Nanobody design against ferrous iron transport protein A

A phenylalanine, the second of two side by side in a loop, is the most distinctive residue of this site on ferrous iron transport protein A from Anaerostipes. The site also takes in several strands and part of a helix. Every structure and binding outcome here is computed, and nothing is measured.

Target sequence: MCIKIRLSEMEPDSQGRISEIIMEEKKERRLLDLGFTEGTKITCIGESFFGSPKAYRIRGAVIALRTSDAGKIYVEMEEKE

Starting nanobody, 120 residues: QVQLQESGGGLVQAGGSLRLSCAASGSIIRIDSAGWYRQAPGKQRELVAAIDGDGRTEYANSVKGRFTISRDNAANTVYLQMNSLKPEDTAVYYCNVYIPGDDIVSGEYWGQGTQVTVSS

Co-folded model of the target and the binder:
Amino acid sequence: MCIKIRLSEMEPDSQGRISEIIMEEKKERRLLDLGFTEGTKITCIGESFFGSPKAYRIRGAVIALRTSDAGKIYVEMEEKE
Amino acid sequence: QVQLQESGGGLVQAGGSLRLSCAASGSIIRIDSAGWYRQAPGKQRELVAAIDGDGRTEYANSVKGRFTISRDNAANTVYLQMNSLKPEDTAVYYCNVYIPGDDIVSGEYWGQGTQVTVSS
Repeated sequence: MCIKIRLSEMEPDSQGRISEIIMEEKKERRLLDLGFTEGTKITCIGESFFGSPKAYRIRGAVIALRTSDAGKIYVEMEEKE
Repeated sequence: QVQLQESGGGLVQAGGSLRLSCAASGSIIRIDSAGWYRQAPGKQRELVAAIDGDGRTEYANSVKGRFTISRDNAANTVYLQMNSLKPEDTAVYYCNVYIPGDDIVSGEYWGQGTQVTVSS
């Protein structure tokens, strides 16, 4: 079963695929330039103790996003077996 | 680029104190959040203390009341004051910082580690 959640809600070591970005134009453009395009695989690889920012791997790069920004990005999660 | 310089570790007798420093240099807008982690031989790295950009702090239960994390934003430096040290505090201590690269993206950085040894 596939579910759609906010990127900020991903647990460490979980994987998903970018579904959509709901942000202002400048921030959306910046994320698209970094490879946050629909269908692109993204993995949550860590977080600060407070849960923000969180670190992600996308297209082989590691970047960190604040949860306020990651909460405006949606991902489809792979179904558990 | 960003470089982290850790200092303040060493050998101390039980009951003693040490103050760790983690200074960031290079192209730095600011330190957002930071923390100190430790890893003893054969064990997993564990959180010791964390501080966010607003100054909120959290501590591992094993160090509450003995350790204090703080920061100096003007110097881009994070500190860990360790009091009432115990032999079980013996570990390599690592600082971890998040530093903004632009309006949306930050980098995560780790120090090289500093040894703290507490003799009984």

Numbering runs sequentially along each chain and follows no antibody scheme. Each round makes replacements in the incumbent, the best binder so far, and is judged against it.

Round 1. The replacements are S to N at position 33 in CDR1 and A to L at position 50 in CDR2. The starting design has no reliable placement on the target, so the old residues have no known partners. If both replacements are made, the binder is predicted to bind worse. Both add bulk, but the placement stays uncertain and neither can be singled out. The starting design remains the incumbent.

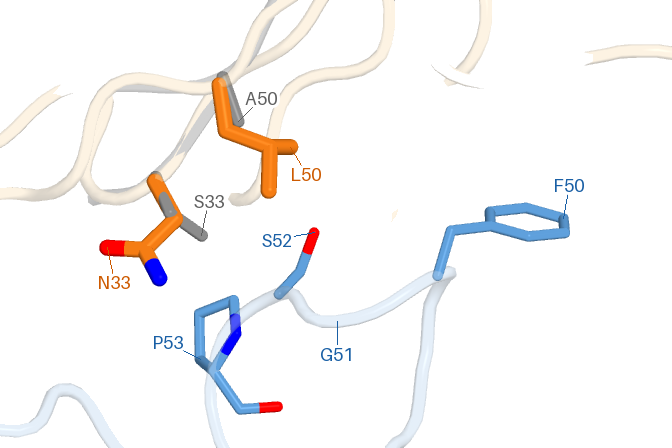
S to N at position 33 and A to L at position 50 near target F50, S52 and P53, with the old binder laid onto the new pose, old side chains gray, new ones orange and target residues blue. Throughout, dashed lines are the polar contacts of just the one model drawn; the description keeps to bonds found in a majority of the models.

Round 2. D to E at position 102 lengthens an acidic CDR3 side chain whose contacts are unknown. The predicted effect on binding, relative to the incumbent, is to reduce it. The charge is unchanged, so reach or flexibility may matter, though there is no dependable structure to check. D102 stays.

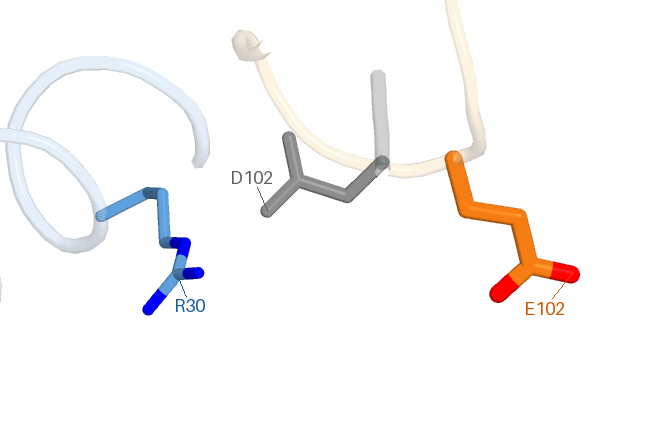
D to E at position 102, with target R30.

Round 3. G to P at position 107 changes another CDR3 residue with no assigned partner. Once the proline is in place, the binder is expected to hold the target more loosely. No clear docking emerges. Proline restricts the backbone far more than glycine and may exclude a useful loop shape. The glycine is kept.

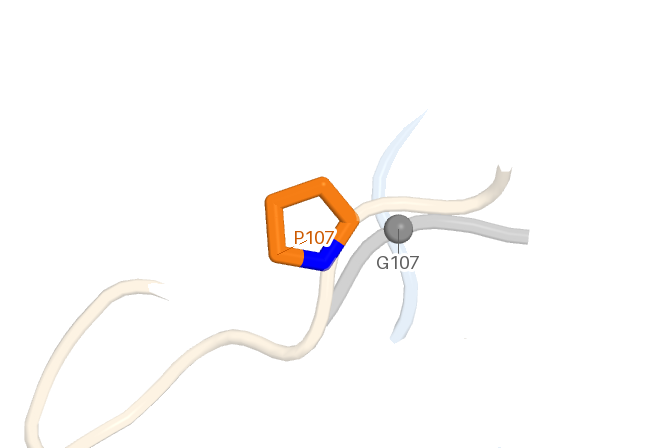
G to P at position 107, with no target residue close enough to draw.

Round 4. D to W at position 102 exchanges the CDR3 acid, still without known contacts, for a large aromatic ring. Due to this replacement, the modelled interaction is undermined, and the variant is dropped. The complex remains unresolved. Since glutamate also loses here, the position may prefer a side chain as short as aspartate.

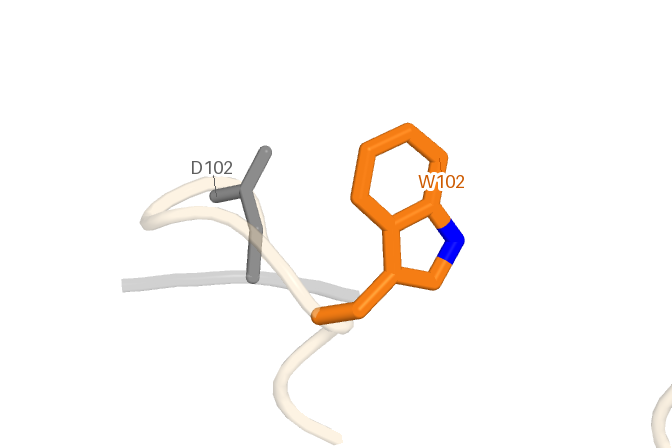
D to W at position 102, with the old binder laid onto the new pose and no target residue near enough to draw.

Round 5. D to W at position 52 in CDR2 comes with I to T at position 104 in CDR3, and neither old residue has established contacts. If these are engineered into the binder, the target is predicted to find it a looser partner. One loop trades charge for bulk while the other becomes more polar, but no trustworthy contacts explain the loss. Neither is kept.

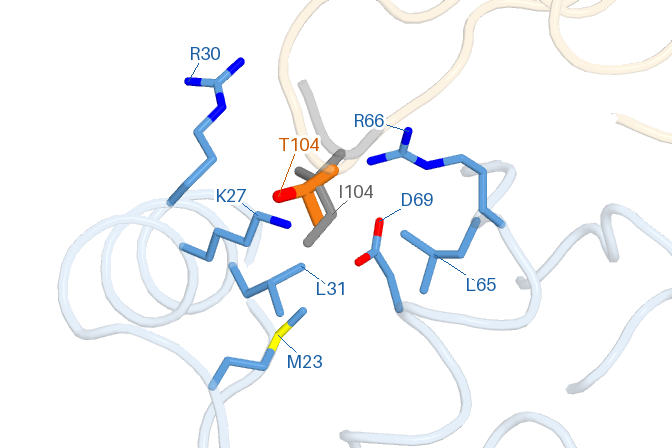
I to T at position 104, with target residues including K27, R30, L31 and L65.

Round 6. This round logs S to K at position 33 in CDR1 and D to K at position 103 in CDR3, where the old partners are undetermined. Predicted affinity for the target worsens. The two long lysines make the binder more positive, but without a settled orientation the effects of charge and size cannot be separated. The incumbent stands.

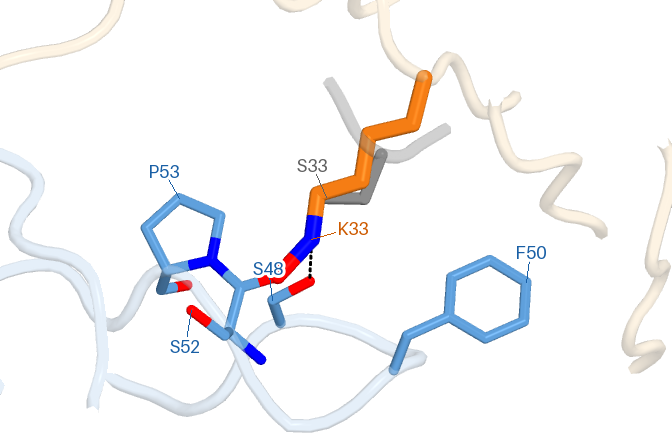
S to K at position 33, with target S48, F50, S52 and P53.

Round 7. A to S at position 50 adds a hydroxyl in CDR2, and I to V at position 104 trims a carbon in CDR3. What the old residues touch is unknown. With both made, the binder is expected to bind worse. Its placement is still too uncertain to suggest why, and both are discarded.

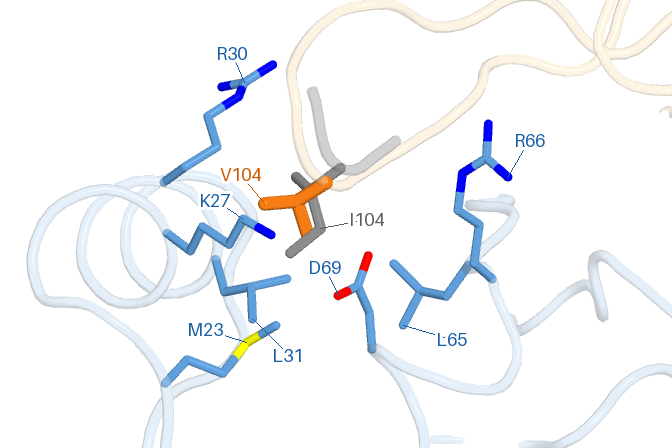
I to V at position 104, with target residues including K27, R30, L31 and L65.

Round 8. R to A at position 56 removes a long, positive CDR2 side chain with no defined contacts. What this does to predicted binding is reduce it. The variant has no reliable docking either, but as a lone replacement it suggests that the arginine's length or charge contributes. R56 stays.

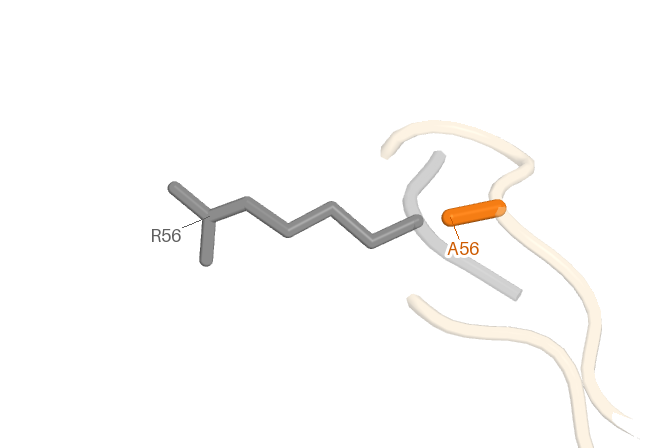
R to A at position 56, with no target residue within drawing distance.

Round 9. D to L at position 52 swaps a CDR2 acid, its partners unknown, for a hydrophobic side chain of similar shape. Once leucine is in, the binder is predicted to bind more loosely. No dependable contacts account for this, though it hints that the carboxylate is useful. The starting design is still the incumbent.

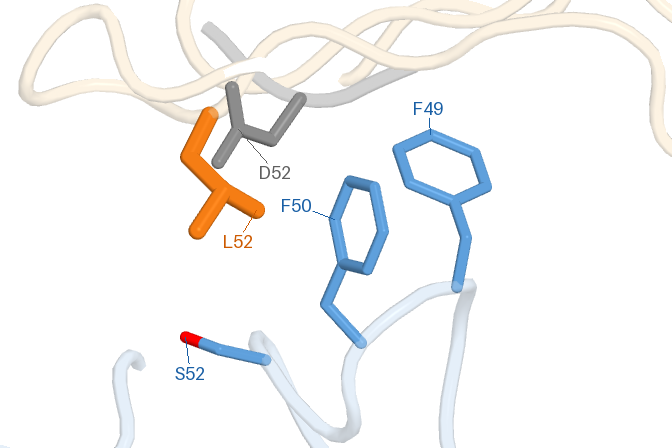
D to L at position 52, with target F49, F50 and S52.

Round 10. Y to W at position 98 enlarges a CDR3 aromatic residue with no assigned contacts. Due to this replacement, the predicted interaction is greatly reinforced. The binder now takes a well-defined position, with W98 lying against target E47, S48, P53, K54, A55 and A64. The broad indole probably covers this patch, where the phenylalanine loop meets its flanking strands, more fully than tyrosine can. Even charged residues such as glutamate and lysine offer nonpolar carbon for a ring to rest on. This variant becomes the incumbent.

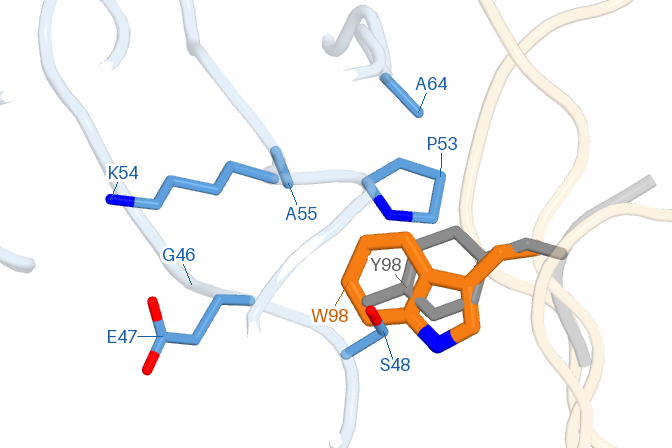
Y to W at position 98, with target residues including E47, S48, P53, K54, A55 and A64.

Round 11. S to T at position 33 in CDR1 is paired with V to M at position 105 in CDR3. S33 only grazes target S48, S52 and P53, and V105 makes no lasting contact. With both engineered in, the target is expected to find the binder a tighter partner. T33 rests against target S48 and F50 and hydrogen-bonds to the backbone of S52, while M105 finds no steady partner. Elsewhere, binder D102 gains a salt bridge to target R30. Threonine's methyl plausibly adds packing and orients the hydroxyl, although this round does not isolate it. Both replacements are carried forward.

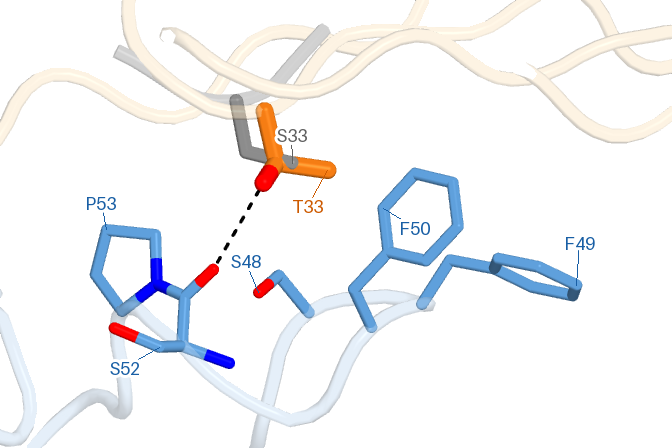
S to T at position 33, with target S48, F49, F50, S52 and P53.

Round 12. The entries here are E to D at position 58 in CDR2 and I to H at position 104 in CDR3. E58 lies against target F49 and F50, while I104 has no persistent contact. Computed affinity improves. D58 meets the same two rings and H104 has no persistent contact either, so the contacts do not explain the gain. A shorter acid may fit more neatly, or a more polar residue may suit the CDR3 loop. Both join the incumbent.

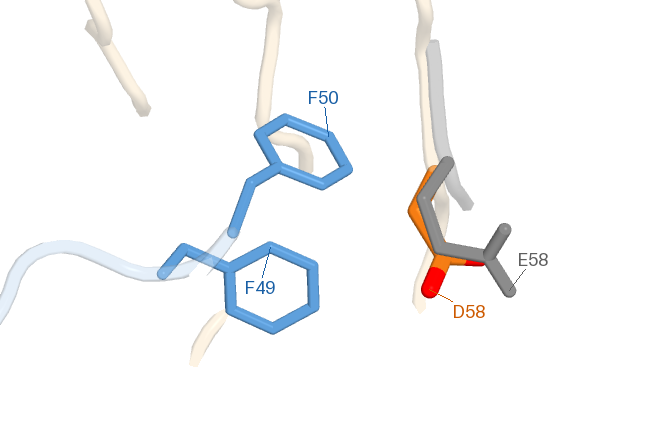
E to D at position 58, with target F49 and F50.

Round 13. D to N at position 52 and D to S at position 58 neutralize two CDR2 acids. D52 touches target F50, and D58 touches both F49 and F50. If the pair is made, the binder is predicted to bind far worse, and it loses its defined placement. Neither acid has a salt bridge to the target, so they may instead help shape the CDR2 surface that receives the rings. The loss cannot be divided between them, and both aspartates stay.

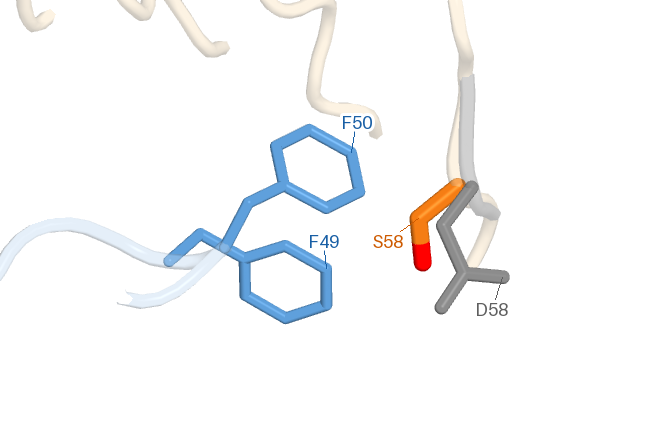
D to S at position 58 beside target F49 and F50, with the variant laid onto the earlier design's pose.

Round 14. T to R at position 33 in CDR1 accompanies G to H at position 101 in CDR3. T33 contacts target S48 and F50 and bonds to the S52 backbone, while G101 shares a backbone hydrogen bond with target A64. The modelled effect on binding is a large reduction, with no reliable docking left. Arginine may be too long for the space beside the target loop, or histidine may distort the backbone pairing. The incumbent is unchanged.

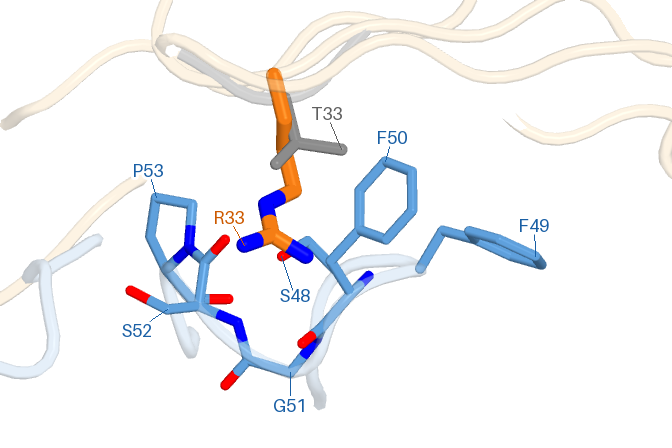
T to R at position 33 beside target S48 through P53, with the variant laid onto the earlier design's pose.

Round 15. The binder receives R to Y at position 30 in CDR1 and G to A at position 107 in CDR3. Binder R30 sits near the like charge of target R66, and G107 just brushes target A64. Once both are in, the binder is predicted to hold the target more loosely. Y30 lies against target R66 and hydrogen-bonds to it, and A107 meets target A55 and A64. However, binder S106 loses its contact with target I63 and its hydrogen bond to the A64 backbone. A side chain at 107 may shift the neighbouring backbone, which would fit the earlier loss with proline, but the tyrosine could also be responsible. New local contacts can come at a cost elsewhere. Neither replacement is kept.

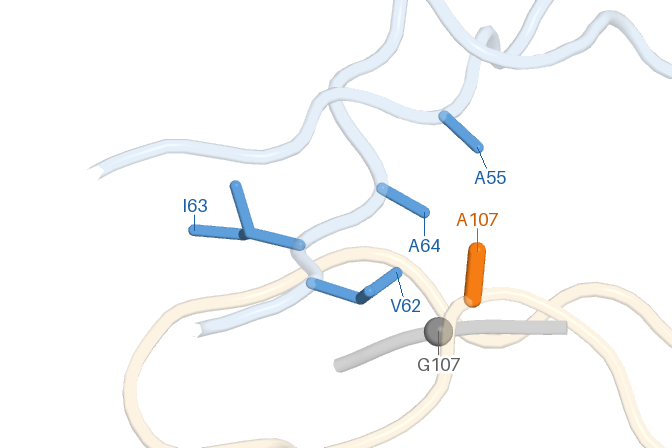
G to A at position 107, with target A55, V62, I63 and A64.

Round 16. T to S at position 33 restores the original CDR1 residue, alongside D to R at position 52 in CDR2. Both old residues touch target F50, and T33 also engages target S48 and S52. Due to these replacements, the computed interaction is severely undermined and the placement becomes uncertain. Serine at 33 allows a defined complex in round 10, so suspicion falls more on the added bulk and reversed charge at 52. The variant is set aside.

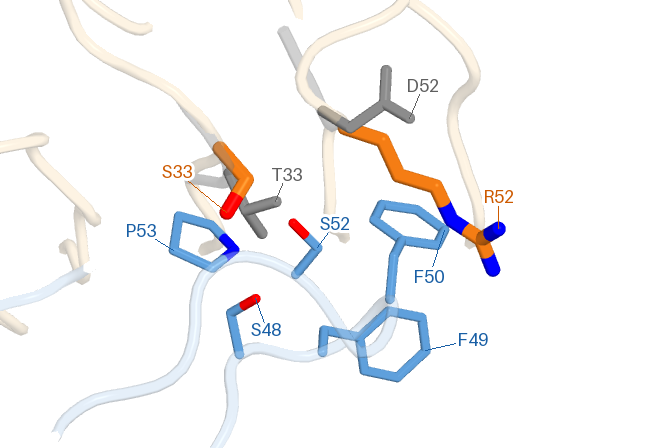
T to S at position 33 and D to R at position 52 near target S48, F49, F50, S52 and P53, with the variant laid onto the earlier design's pose.

Round 17. T to A at position 33 in CDR1 comes with S to F at position 106 in CDR3. T33 sits against target S48 and F50, and S106 against target I63. They hydrogen-bond to the target backbone at S52 and A64, respectively. If both are engineered in, the target is predicted to find a far looser partner. No dependable arrangement remains. Removing two hydroxyls may cost both bonds, and the phenyl ring may crowd the target strand. T33 and S106 are retained.

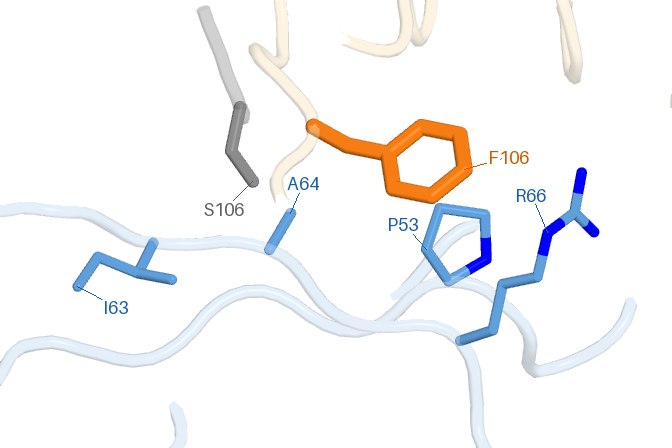
S to F at position 106, with target P53, I63, A64 and R66.

Round 18. This round logs R to K at position 56 in CDR2 and W to S at position 98 in CDR3. R56 leans on target F50, and W98 covers target E47, S48, P53, K54 and A55. Predicted affinity worsens sharply, and the binder no longer docks in a clear position. Given round 10, losing the indole is the likelier cause, since serine cannot span that surface. Lysine keeps the charge at 56 but may still contribute to the loss. Neither is adopted.

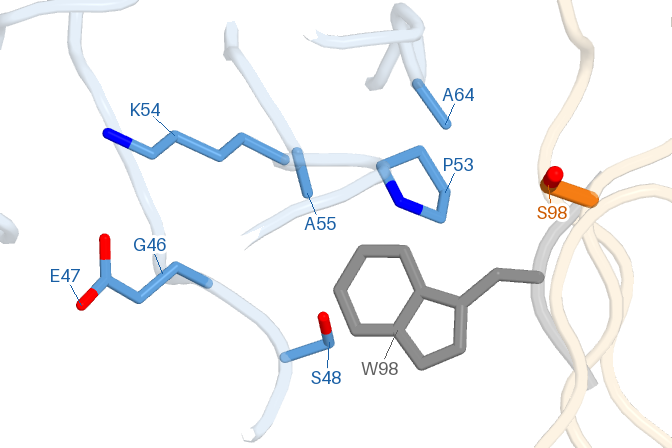
W to S at position 98, with target residues including E47, S48, P53, K54 and A55.

The best design overall is the incumbent from round 12, which differs from the start by T33, D58, W98, H104 and M105. It is predicted to bind far better than the starting design, through a confidently modelled interface.

Final sequence: QVQLQESGGGLVQAGGSLRLSCAASGSIIRIDTAGWYRQAPGKQRELVAAIDGDGRTDYANSVKGRFTISRDNAANTVYLQMNSLKPEDTAVYYCNVWIPGDDHMSGEYWGQGTQVTVSS

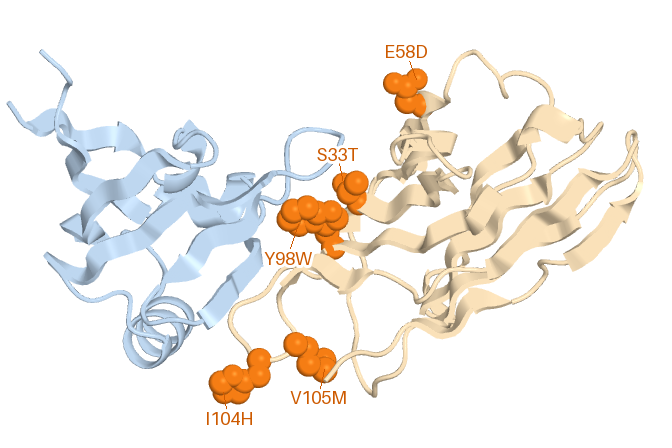
The whole final complex, with the target pale blue, the binder pale orange and the side chains that differ from the start as orange spheres.

The predictions favor, above all, a broad aromatic side chain at binder position 98, where tryptophan is the only replacement to give a gain on its own. They also favor a compact surface around target F49 and F50, made of binder T33, framework L47, A50, D52, R56 and D58. Position 33 appears to suit a small residue that can both pack and hydrogen-bond. Single replacements support keeping aspartate at 52 and arginine at 56, so aromatic target residues do not necessarily call for more hydrophobic partners. The support for T33, A50 and D58 comes from paired replacements, and H104 and M105 have no demonstrated role.

Along CDR3, the predictions favor glycine at 101 and serine at 106 for hydrogen bonds to the backbone of target A64, with glycine kept at 107. Short acids meet the target's arginines, binder D102 pairing with target R30 and binder D32 with target R66, while binder P100 rests against target P53 and R66. The modelled results argue against shrinking 98, enlarging 102, removing the CDR2 charges, or adding bulky side chains at 33, 50, 101 and 106, although the warning about those four rests on paired replacements alone.